# Interface determinants of a three-helix contact surface on a phage tail protein

## The target and its site

The target is a phage tail protein from a Nitrosopumilaceae archaeon, possibly a single domain of it. The binder is an 84-residue helical minibinder. Every structure and every change in binding described here is computed by a prediction model; nothing is measured at the bench.

Target sequence: MSINGNEVLILADTDGAGTFAAVASQTEASIDESNDIIDQSSKDARERKVAAGRYEASVSFGALFVPTDAAFTALKAALRNGTKIKLREQEQGTPIHEYLAVITSMTRDYPDQDNATISLEAAVDGAVTVI

Starting binder sequence: SPPSPYIARFRRIVKKLPKKILRIVNNYNKAAGKRDPKAMEKAIEELEKAVEESKLDEESKRFLRRQIRGFKQILEMIKEELAQ

A model of the two together, with the target as the first chain:
């Protein structure tokens, strides 16, 4: 049994009232978190001293086709209207994280007439809620 | 800003996929949109077979095997929702 298969799926709140759905053909999500660094080093010491600055997080995933479903519709609307949308991270059926996000890009690619793919990126707004 | 390395890898692999595999994924998507777990399961089985019979490199096959695990999770979500 492989443990390296931690597929995290992204669910979107489709109605603003906690009805979460996933894009059916989505890839697993990639979540990136970082802190800025504040340098606190002294001229009197060799060792670098640092403190954490601003926390940032972003989420990305792809979908192999553009499905006509509630999750995709909600994500597309959030992008086009510039509105925040609640996202939920789910690992093997279990919700683990939840947060507001701004959809920053959605790229569509049509490798042929009948097929499309999307790539979606979002910036986390505020705090990540651990569930 | 440039896309994440993960998105770049995703796009590269998708460009290599045979039309047969893309068609089966599309059938899965249609079945999921209709909330039809029997059709979803059939598409997943066909995809598993097509991946293993394909001439795709191992990187692409590993990517698709991970996709299939994700599709199975979504299938189970739909089955649970319908059972309520």
């Amino acid at each position: 049994m492989s443990i390296n298969g931690n597929e995290v799926l992204i669910l979107a709140d489709t109605d603003g009232a906690g009805t979460f759905a996933a894009v059916a053909s989505q890839t697993e999500a990639s979540i990136d978190e970082s802190n800025d660094i504040i340098d606190q080093s002294s001229k009197d010491a060799r060792e670098r001293k640092v403190a954490a600055g601003r926390y940032e997080a972003s989420v990305s995933f792809g979908a192999l086709f553009v499905p006509t479903d509630a999750a995709f519709t909600a994500l597309k609307a959030a992008l086009r209207n510039g509105t925040k949308i609640k996202l939920r991270e789910q690992e093997q059926g279990t919700p683990i994280h939840e947060y507001l996000a701004v959809i920053t890009s959605m790229t569509r690619d049509y490798p042929d007439q009948d097929n499309a793919t999307i790539s979606l990126e979002a910036a986390v707004d505020g705090a990540v809620t651990v569930i | 800003s440039p896309p994440s390395p993960y998105i770049a890898r995703f796009r590269r692999i998708v460009k290599k996929l045979p039309k047969k595999i893309l068609r089966i994924v599309n059938n899965y998507n249609k079945a999921a949109g209709k909330r039809d777990p029997k059709a979803m399961e059939k598409a997943i089985e066909e995809l598993e077979k097509a991946v293993e019979e394909s001439k795709l490199d191992e990187e692409s096959k590993r990517f698709l095997r991970r996709q299939i695990r994700g599709f199975k999770q979504i299938l189970e979500m739909i089955k649970e929702e319908l059972a309520q």

The site on the target combines β-strands with neighbouring loops. Its loops offer acidic Glu7 and Glu28, polar Ser25 and Gln26, and greasy Leu64 and Phe65; its strands add Leu9, Leu11, Phe61 and Thr107. The starting binder covers this surface with helices 1, 2 and 4. Each mutant is compared with the reference, the best design so far, and its swaps join the reference only if predicted binding improves.

## Helix 2 over target Phe65, helix 4 over target Ser25

Where N26M is made, this binder's predicted affinity is preserved, so the reference stays as it is. Binder Asn26, on helix 2, lies against target Phe65. Met26 makes only slight contact there, while binder Tyr6 and Ile7 pick up packing on target Ser60, Phe61 and Glu121. Tyr28 loses its hydrogen bond to the backbone of target Ala24. These gains and losses may roughly offset each other.

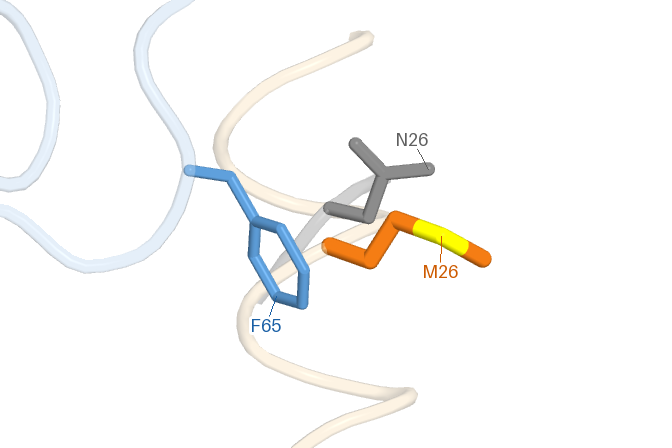
Close-up of N26M, with the old side chain in gray, the new one in orange and target residue Phe65 in blue. Dashes in these pictures mark polar contacts in a single prediction; some don't hold up in repeat predictions, and the text doesn't count them.

Scoring of L22I + N29A + F71W against the target places it above the reference, a plain predicted gain, and all three swaps are carried forward. On helix 2, position 22 moves its packing from target Asn115 to Phe65. Asn29 gives up a hydrogen bond to target Ser25 and packing on Phe65, and Ala29 rests on target Pro67 instead. On helix 4, Phe71 packs on Ser25, whereas Trp71 also reaches Leu64 and hydrogen-bonds to the backbone of Gln26. The larger aromatic ring, with its polar N–H, may help, but the three swaps are not separated.

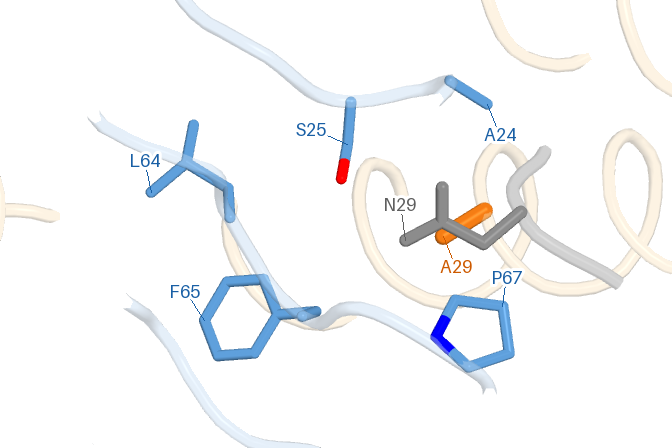
Close-up of N29A, with target residues Ala24, Ser25, Leu64, Phe65 and Pro67 drawn.

## Helices 1 and 4 around target Glu28

According to the prediction, Y6F + F10N + R66S makes the binder much worse at holding the target. On helix 1, Tyr6 hydrogen-bonds to the backbone of target Glu28; Phe6 still packs there but cannot form that bond. Phe10 packs on target Thr27, Gly62, Ala63 and Leu64, and Asn10 keeps only a slight contact with Thr27. On helix 4, Arg66 forms a salt bridge with Glu28, which Ser66 replaces with a hydrogen bond. Lost aromatic packing and lost charge pairing are both plausible causes, and the mutant cannot apportion them.

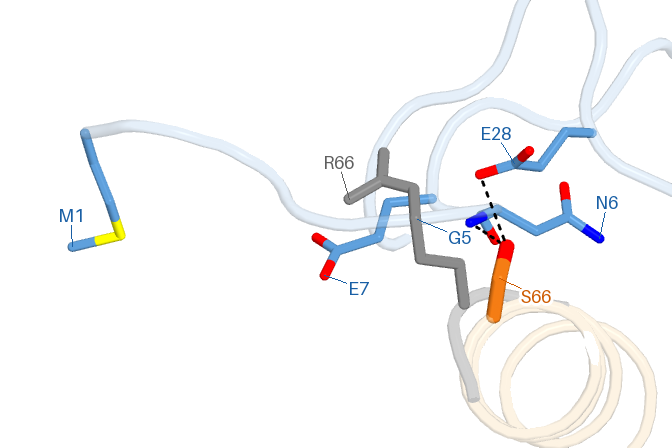
Close-up of R66S, with target residues Met1, Gly5, Asn6, Glu7 and Glu28 drawn.

Judged against the reference, G70N confers diminished predicted binding to the target. Gly70 sits on helix 4 and only grazes target Glu7 and Leu9. Asn70 packs on Leu9 and Glu28, yet nearby hydrogen bonds disappear: Arg66 to the backbone of Gly5, Gln67 to Glu28, and Gln73 to Gln90. The added side chain probably crowds a spot where its neighbours are already well placed.

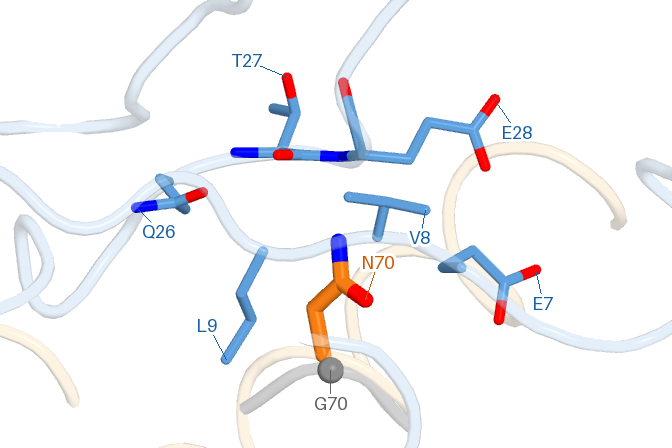
Close-up of G70N, with target residues Glu7, Val8, Leu9, Gln26, Thr27 and Glu28 drawn.

Where V25I is made, this binder's predicted affinity is preserved, and Val25 stays in the reference. This helix 2 residue packs on target Leu64 and Phe65, and Ile25 does the same. The two side chains are both branched and greasy, differing by one carbon, which fits the unchanged result. The only notable loss is the hydrogen bond from binder Gln73 to target Gln90.

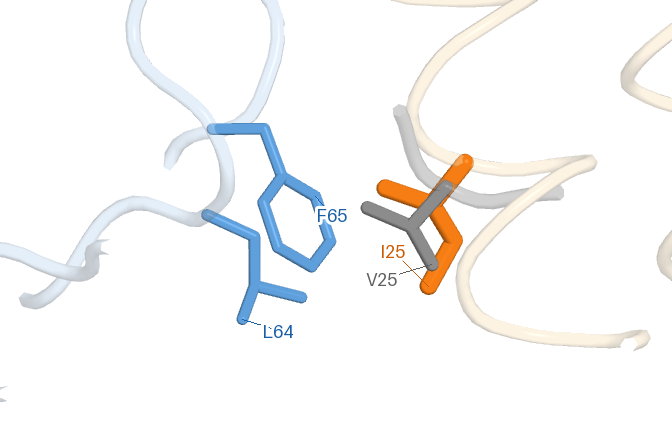
Close-up of V25I, with target residues Leu64 and Phe65 drawn.

Scoring of R66F against the target places it below the reference, a plain predicted loss. Arg66 pairs its positive charge with target Glu28 and hydrogen-bonds to the backbone of Gly5. Phe66 packs on Glu7, Thr27 and Glu28 but offers neither interaction. The binder also shifts on the target, with Val14 now reaching Asn115 and Thr117 while Ile22 and Val25 leave Phe65. An uncharged ring beside two acidic residues is probably a poor trade for arginine.

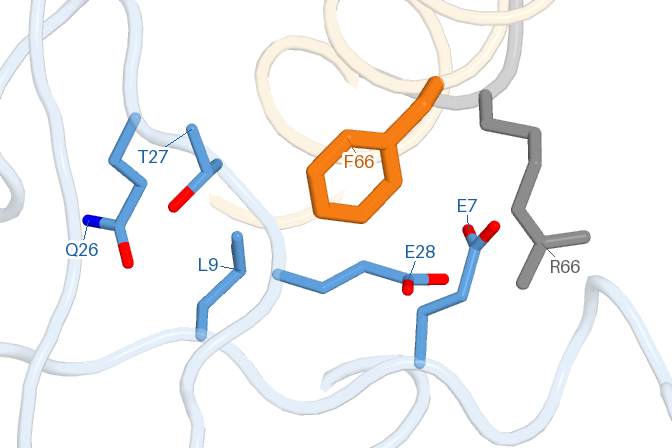
Close-up of R66F, with the old binder laid onto the new pose and target residues Glu7, Leu9, Gln26, Thr27 and Glu28 drawn.

## Helix 4 at target Glu7 and Gln92, helix 1 at target Thr107

According to the prediction, Q67K + R69T + Q73F makes the binder much worse at holding the target. All three positions lie on helix 4. Gln67 hydrogen-bonds to target Glu28, side chain and backbone; Lys67 instead forms a salt bridge with Glu7. Arg69 holds that same Glu7 in the reference, but Thr69 makes no lasting contact. Gln73 packs on Leu9 and Gln92 and hydrogen-bonds to Gln90 and to the backbone of Gly93; Phe73 keeps only packing, on Gln92 and Gly93. The combined loss of polar contacts likely matters, though no single swap can be blamed.

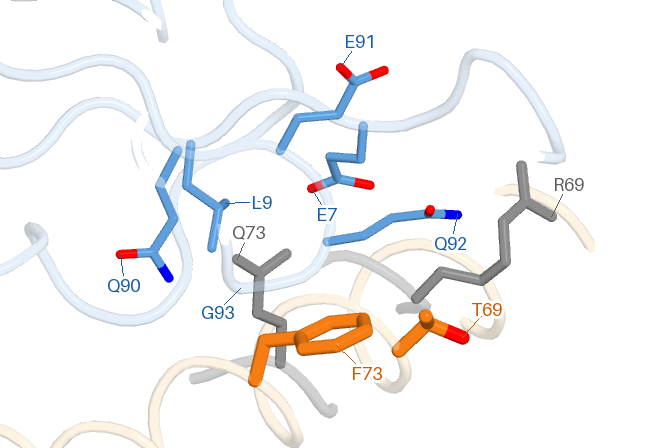
Close-up of Q73F and R69T, with target residues Glu7, Leu9, Gln90, Glu91, Gln92 and Gly93 drawn.

Judged against the reference, I22M confers diminished predicted binding to the target. Ile22, on helix 2, packs on target Phe65, while Met22 turns to Leu64 and Asn115. Binder Val14 and Val25 lose packing on Leu64 and Phe65 respectively, and Arg66 loses its hydrogen bond to the backbone of Gly5. Gln73 gains hydrogen bonds to the backbones of Glu7 and Gln92, so the contacts are mixed. The longer, more flexible methionine may simply fit this greasy patch less neatly.

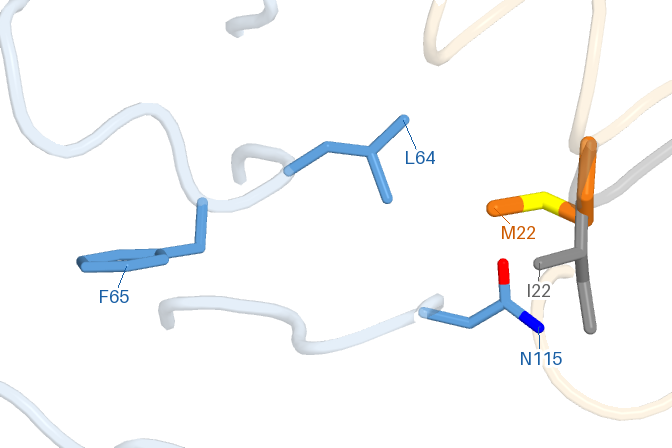
Close-up of I22M, with target residues Leu64, Phe65 and Asn115 drawn.

Where R11P + G70A + M77R is made, this binder's predicted affinity slips a long way. In the reference, helix 1 Arg11 hydrogen-bonds to target Thr107 and Ser119, Gly70 lightly touches Glu7 and Leu9, and helix 4 Met77 packs on Leu11. For the mutant, the model does not settle on a trustworthy arrangement, so the new contacts cannot be read. Proline tends to disrupt a helix, which is one likely contributor, but the other two swaps remain possible causes.

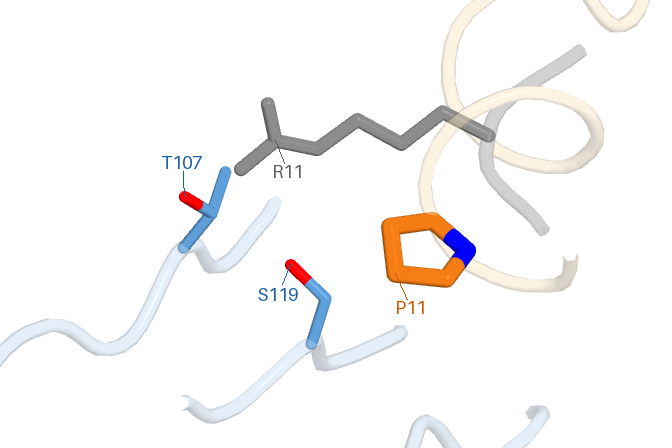
Close-up of R11P, with target residues Thr107 and Ser119 drawn.

Scoring of R11S + R66L + M77Y against the target places it far below the reference. Ser11 gives up the hydrogen bonds to target Thr107 and Ser119 and merely grazes Asp109 and Thr117. Leu66 loses the salt bridge with Glu28 and has slight contact with Glu7. Tyr77 leaves Leu11 for light contacts with Gly18, Phe20, Arg88 and Gln90. The whole binder shifts as well. Removing two arginines from a site with acidic and polar partners is a reasonable explanation, though the share owed to each swap is unknown.

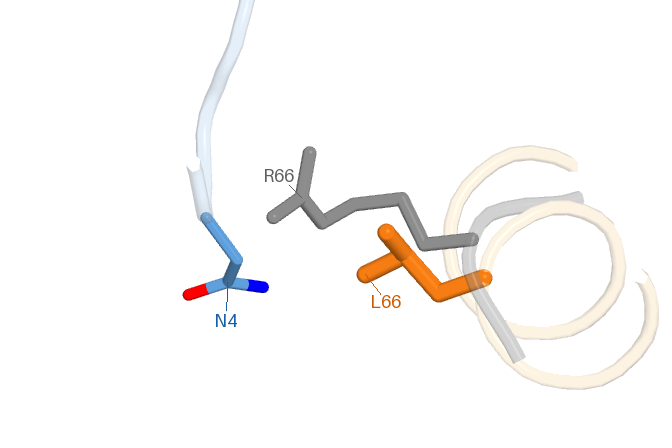
Close-up of R66L, with the old binder laid onto the new pose and target residue Asn4 drawn.

## Target Leu64 and the surfaces beside it

According to the prediction, F10Q + V14L + W71M makes the binder worse at holding the target. Gln10 hydrogen-bonds to target Thr27 but abandons the packing of Phe10 on Gly62, Ala63 and Leu64. Leu14, also on helix 1, keeps Leu64 and adds Thr117. Met71 loses everything Trp71 provides: packing on Ser25 and Leu64 and a hydrogen bond to the backbone of Gln26. Two aromatic side chains vanish together, which probably weakens the greasy contacts, but their effects cannot be told apart.

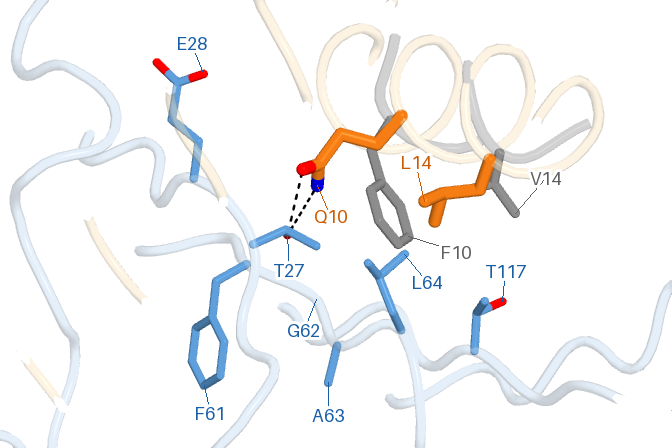
Close-up of F10Q and V14L, with target residues Thr27, Glu28, Phe61, Gly62, Ala63, Leu64 and Thr117 drawn.

Judged against the reference, A32W confers strongly diminished predicted binding to the target. Ala32, near the end of helix 2, scarcely meets target Ala24. Trp32 packs on Ala24, Pro67 and Asp69, so it gains contact area of its own. Meanwhile Tyr28 loses its hydrogen bond to the backbone of Ala24, Arg66 loses the one to Gly5, and Val14 leaves Leu64. A side chain this large probably disturbs the close approach of its neighbours.

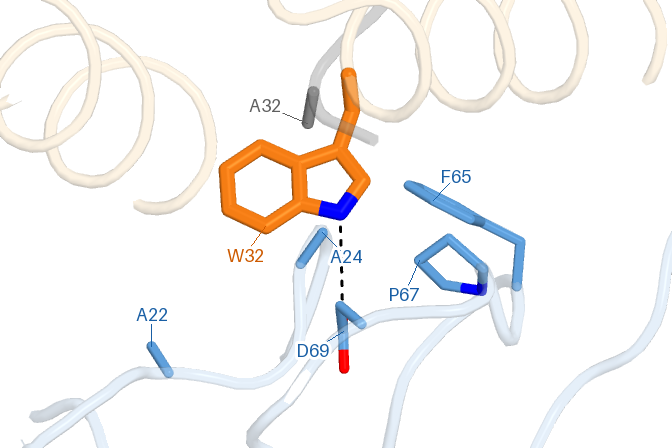
Close-up of A32W, with target residues Ala22, Ala24, Phe65, Pro67 and Asp69 drawn.

Where L17F is made, this binder's predicted affinity climbs plainly, and Phe17 joins the reference beside Ile22, Ala29 and Trp71. Position 17 lies in the loop after helix 1. Leu17 has no lasting contact with the target, and Phe17 only brushes Leu64. Elsewhere, Ile22 turns from Phe65 to Asn115, Ala29 packs on Phe65, and Arg66 adds packing on Glu7, while Gln73 loses its bond to Gln90. These modest changes do not fully explain the gain.

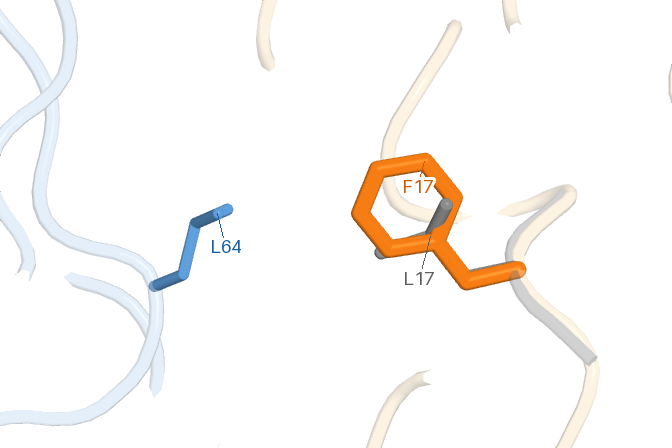
Close-up of L17F, with target residue Leu64 drawn.

## From target Leu9 to target Asn115

Scoring of Q73L against the target places it far below the reference. Gln73 packs on target Leu9 and Gln92 and hydrogen-bonds to the backbones of Gln92 and Gly93. Leu73 is of similar size and keeps the packing, but it cannot make the hydrogen bonds. Because this is a lone swap, it points to the polar end of glutamine as the feature that counts.

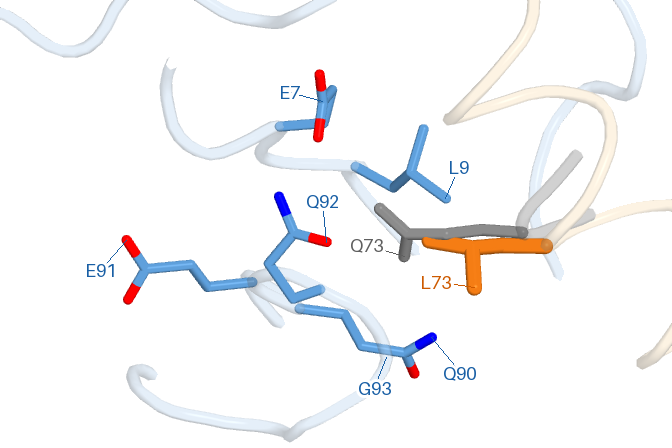
Close-up of Q73L, with target residues Glu7, Leu9, Gln90, Glu91, Gln92 and Gly93 drawn.

According to the prediction, N26F makes the binder much worse at holding the target. Asn26 now packs on target Phe65 and hydrogen-bonds to Asn115. Phe26 packs on Leu64, Pro111, Asn115 and Ala116 instead, and Ile22 and Ala29 lose their contacts with Asn115 and Phe65. The rigid bulk of phenylalanine may displace these neighbours, whereas the slimmer, more flexible methionine tried earlier leaves predicted binding level.

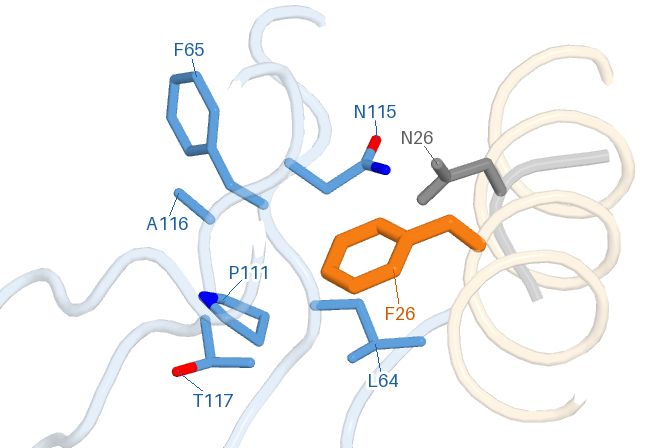
Close-up of N26F, with target residues Leu64, Phe65, Pro111, Asn115, Ala116 and Thr117 drawn.

Judged against the reference, Y6H confers no change in predicted binding to the target, and Tyr6 is retained. Tyr6 hydrogen-bonds to target Thr27 and to the backbone of Glu28, and packs on Ser30. His6 loses the Thr27 bond, keeps the one to Glu28, and packs on Glu28, Ala29 and Ser30. Histidine is also an aromatic ring able to hydrogen-bond, which may be why it serves equally well.

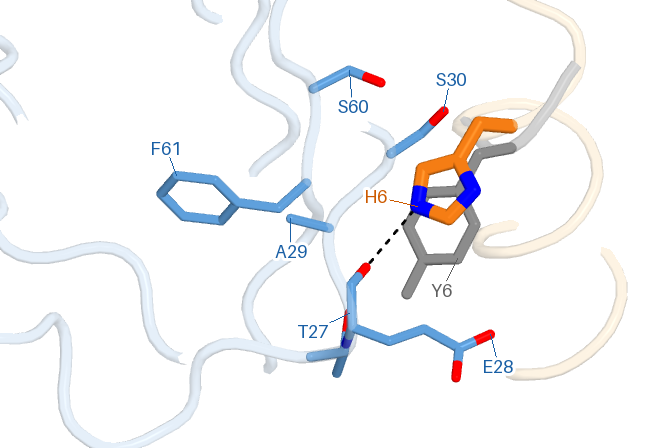
Close-up of Y6H, with target residues Thr27, Glu28, Ala29, Ser30, Ser60 and Phe61 drawn.

Where V25L + W71M + I74Y is made, this binder's predicted affinity slips a long way. Leu25 still packs on target Leu64. Met71 again has no lasting contact, losing Ser25, Leu64 and the backbone of Gln26. Helix 4 Ile74 packs on Leu9, Ala22 and Ala24; Tyr74 keeps Ala22 and hydrogen-bonds to its backbone, but leaves the other two. Reduced greasy packing is a likely factor, shared among swaps that are not isolated.

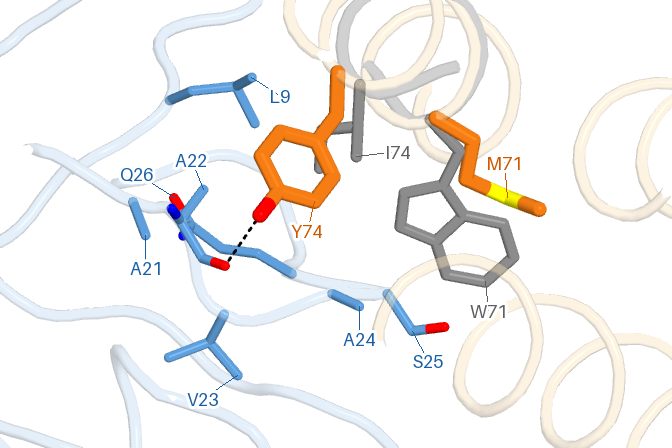
Close-up of I74Y and W71M, with target residues Leu9, Ala21, Ala22, Val23, Ala24, Ser25 and Gln26 drawn.

## The final complex

The best design overall is the reference carrying L17F, L22I, N29A and F71W. It is predicted to bind far better than the starting binder, and its modelled interface is confident.

Final binder sequence: SPPSPYIARFRRIVKKFPKKIIRIVNNYAKAAGKRDPKAMEKAIEELEKAVEESKLDEESKRFLRRQIRGWKQILEMIKEELAQ

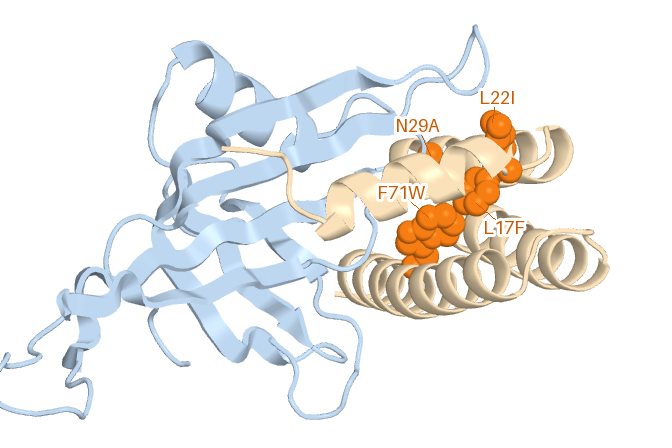
The whole final complex, with the target pale blue, the binder pale orange and the side chains that differ from the start shown as orange spheres.

## What this target wants from a binder

The predictions favor a binder that joins greasy packing to well-placed polar contacts. On helix 1, position 6 suits an aromatic side chain that can hydrogen-bond near target Glu28: tyrosine and histidine rank level. Phenylalanine at position 10 covers Thr27, Gly62 and Leu64, and arginine at position 11 reaches Thr107 and Ser119. Replacements at 10 and 11 lose ground, but only in company with other swaps.

On helix 2, position 25 accepts valine or isoleucine against Leu64. Isoleucine is favored over methionine at 22. Position 26 tolerates asparagine or methionine but not bulky phenylalanine, and position 32 is best kept small.

On helix 4, arginine at 66 answers the negative charge of Glu28, and phenylalanine alone there is predicted to cost binding. Glutamine at 73 needs its hydrogen-bonding end, as the leucine swap shows. Glycine at 70 is favored over asparagine. Tryptophan at 71 arrives in a favorable group, and methionine there appears only in unfavorable ones, so its value is likely but not isolated. The same caution covers Gln67, Arg69, Ile74 and Met77, whose contacts look useful but whose swaps are never tested alone. Phenylalanine at loop position 17 is favored for reasons the contacts leave open.

What the predictions advise against is trading a charge or hydrogen bond for grease beside Glu28 and Gln92, and forcing bulk into the close-packed parts of helix 2. Added contact is no guarantee: Trp32 and Phe26 both gain target neighbours, yet both are predicted to weaken binding.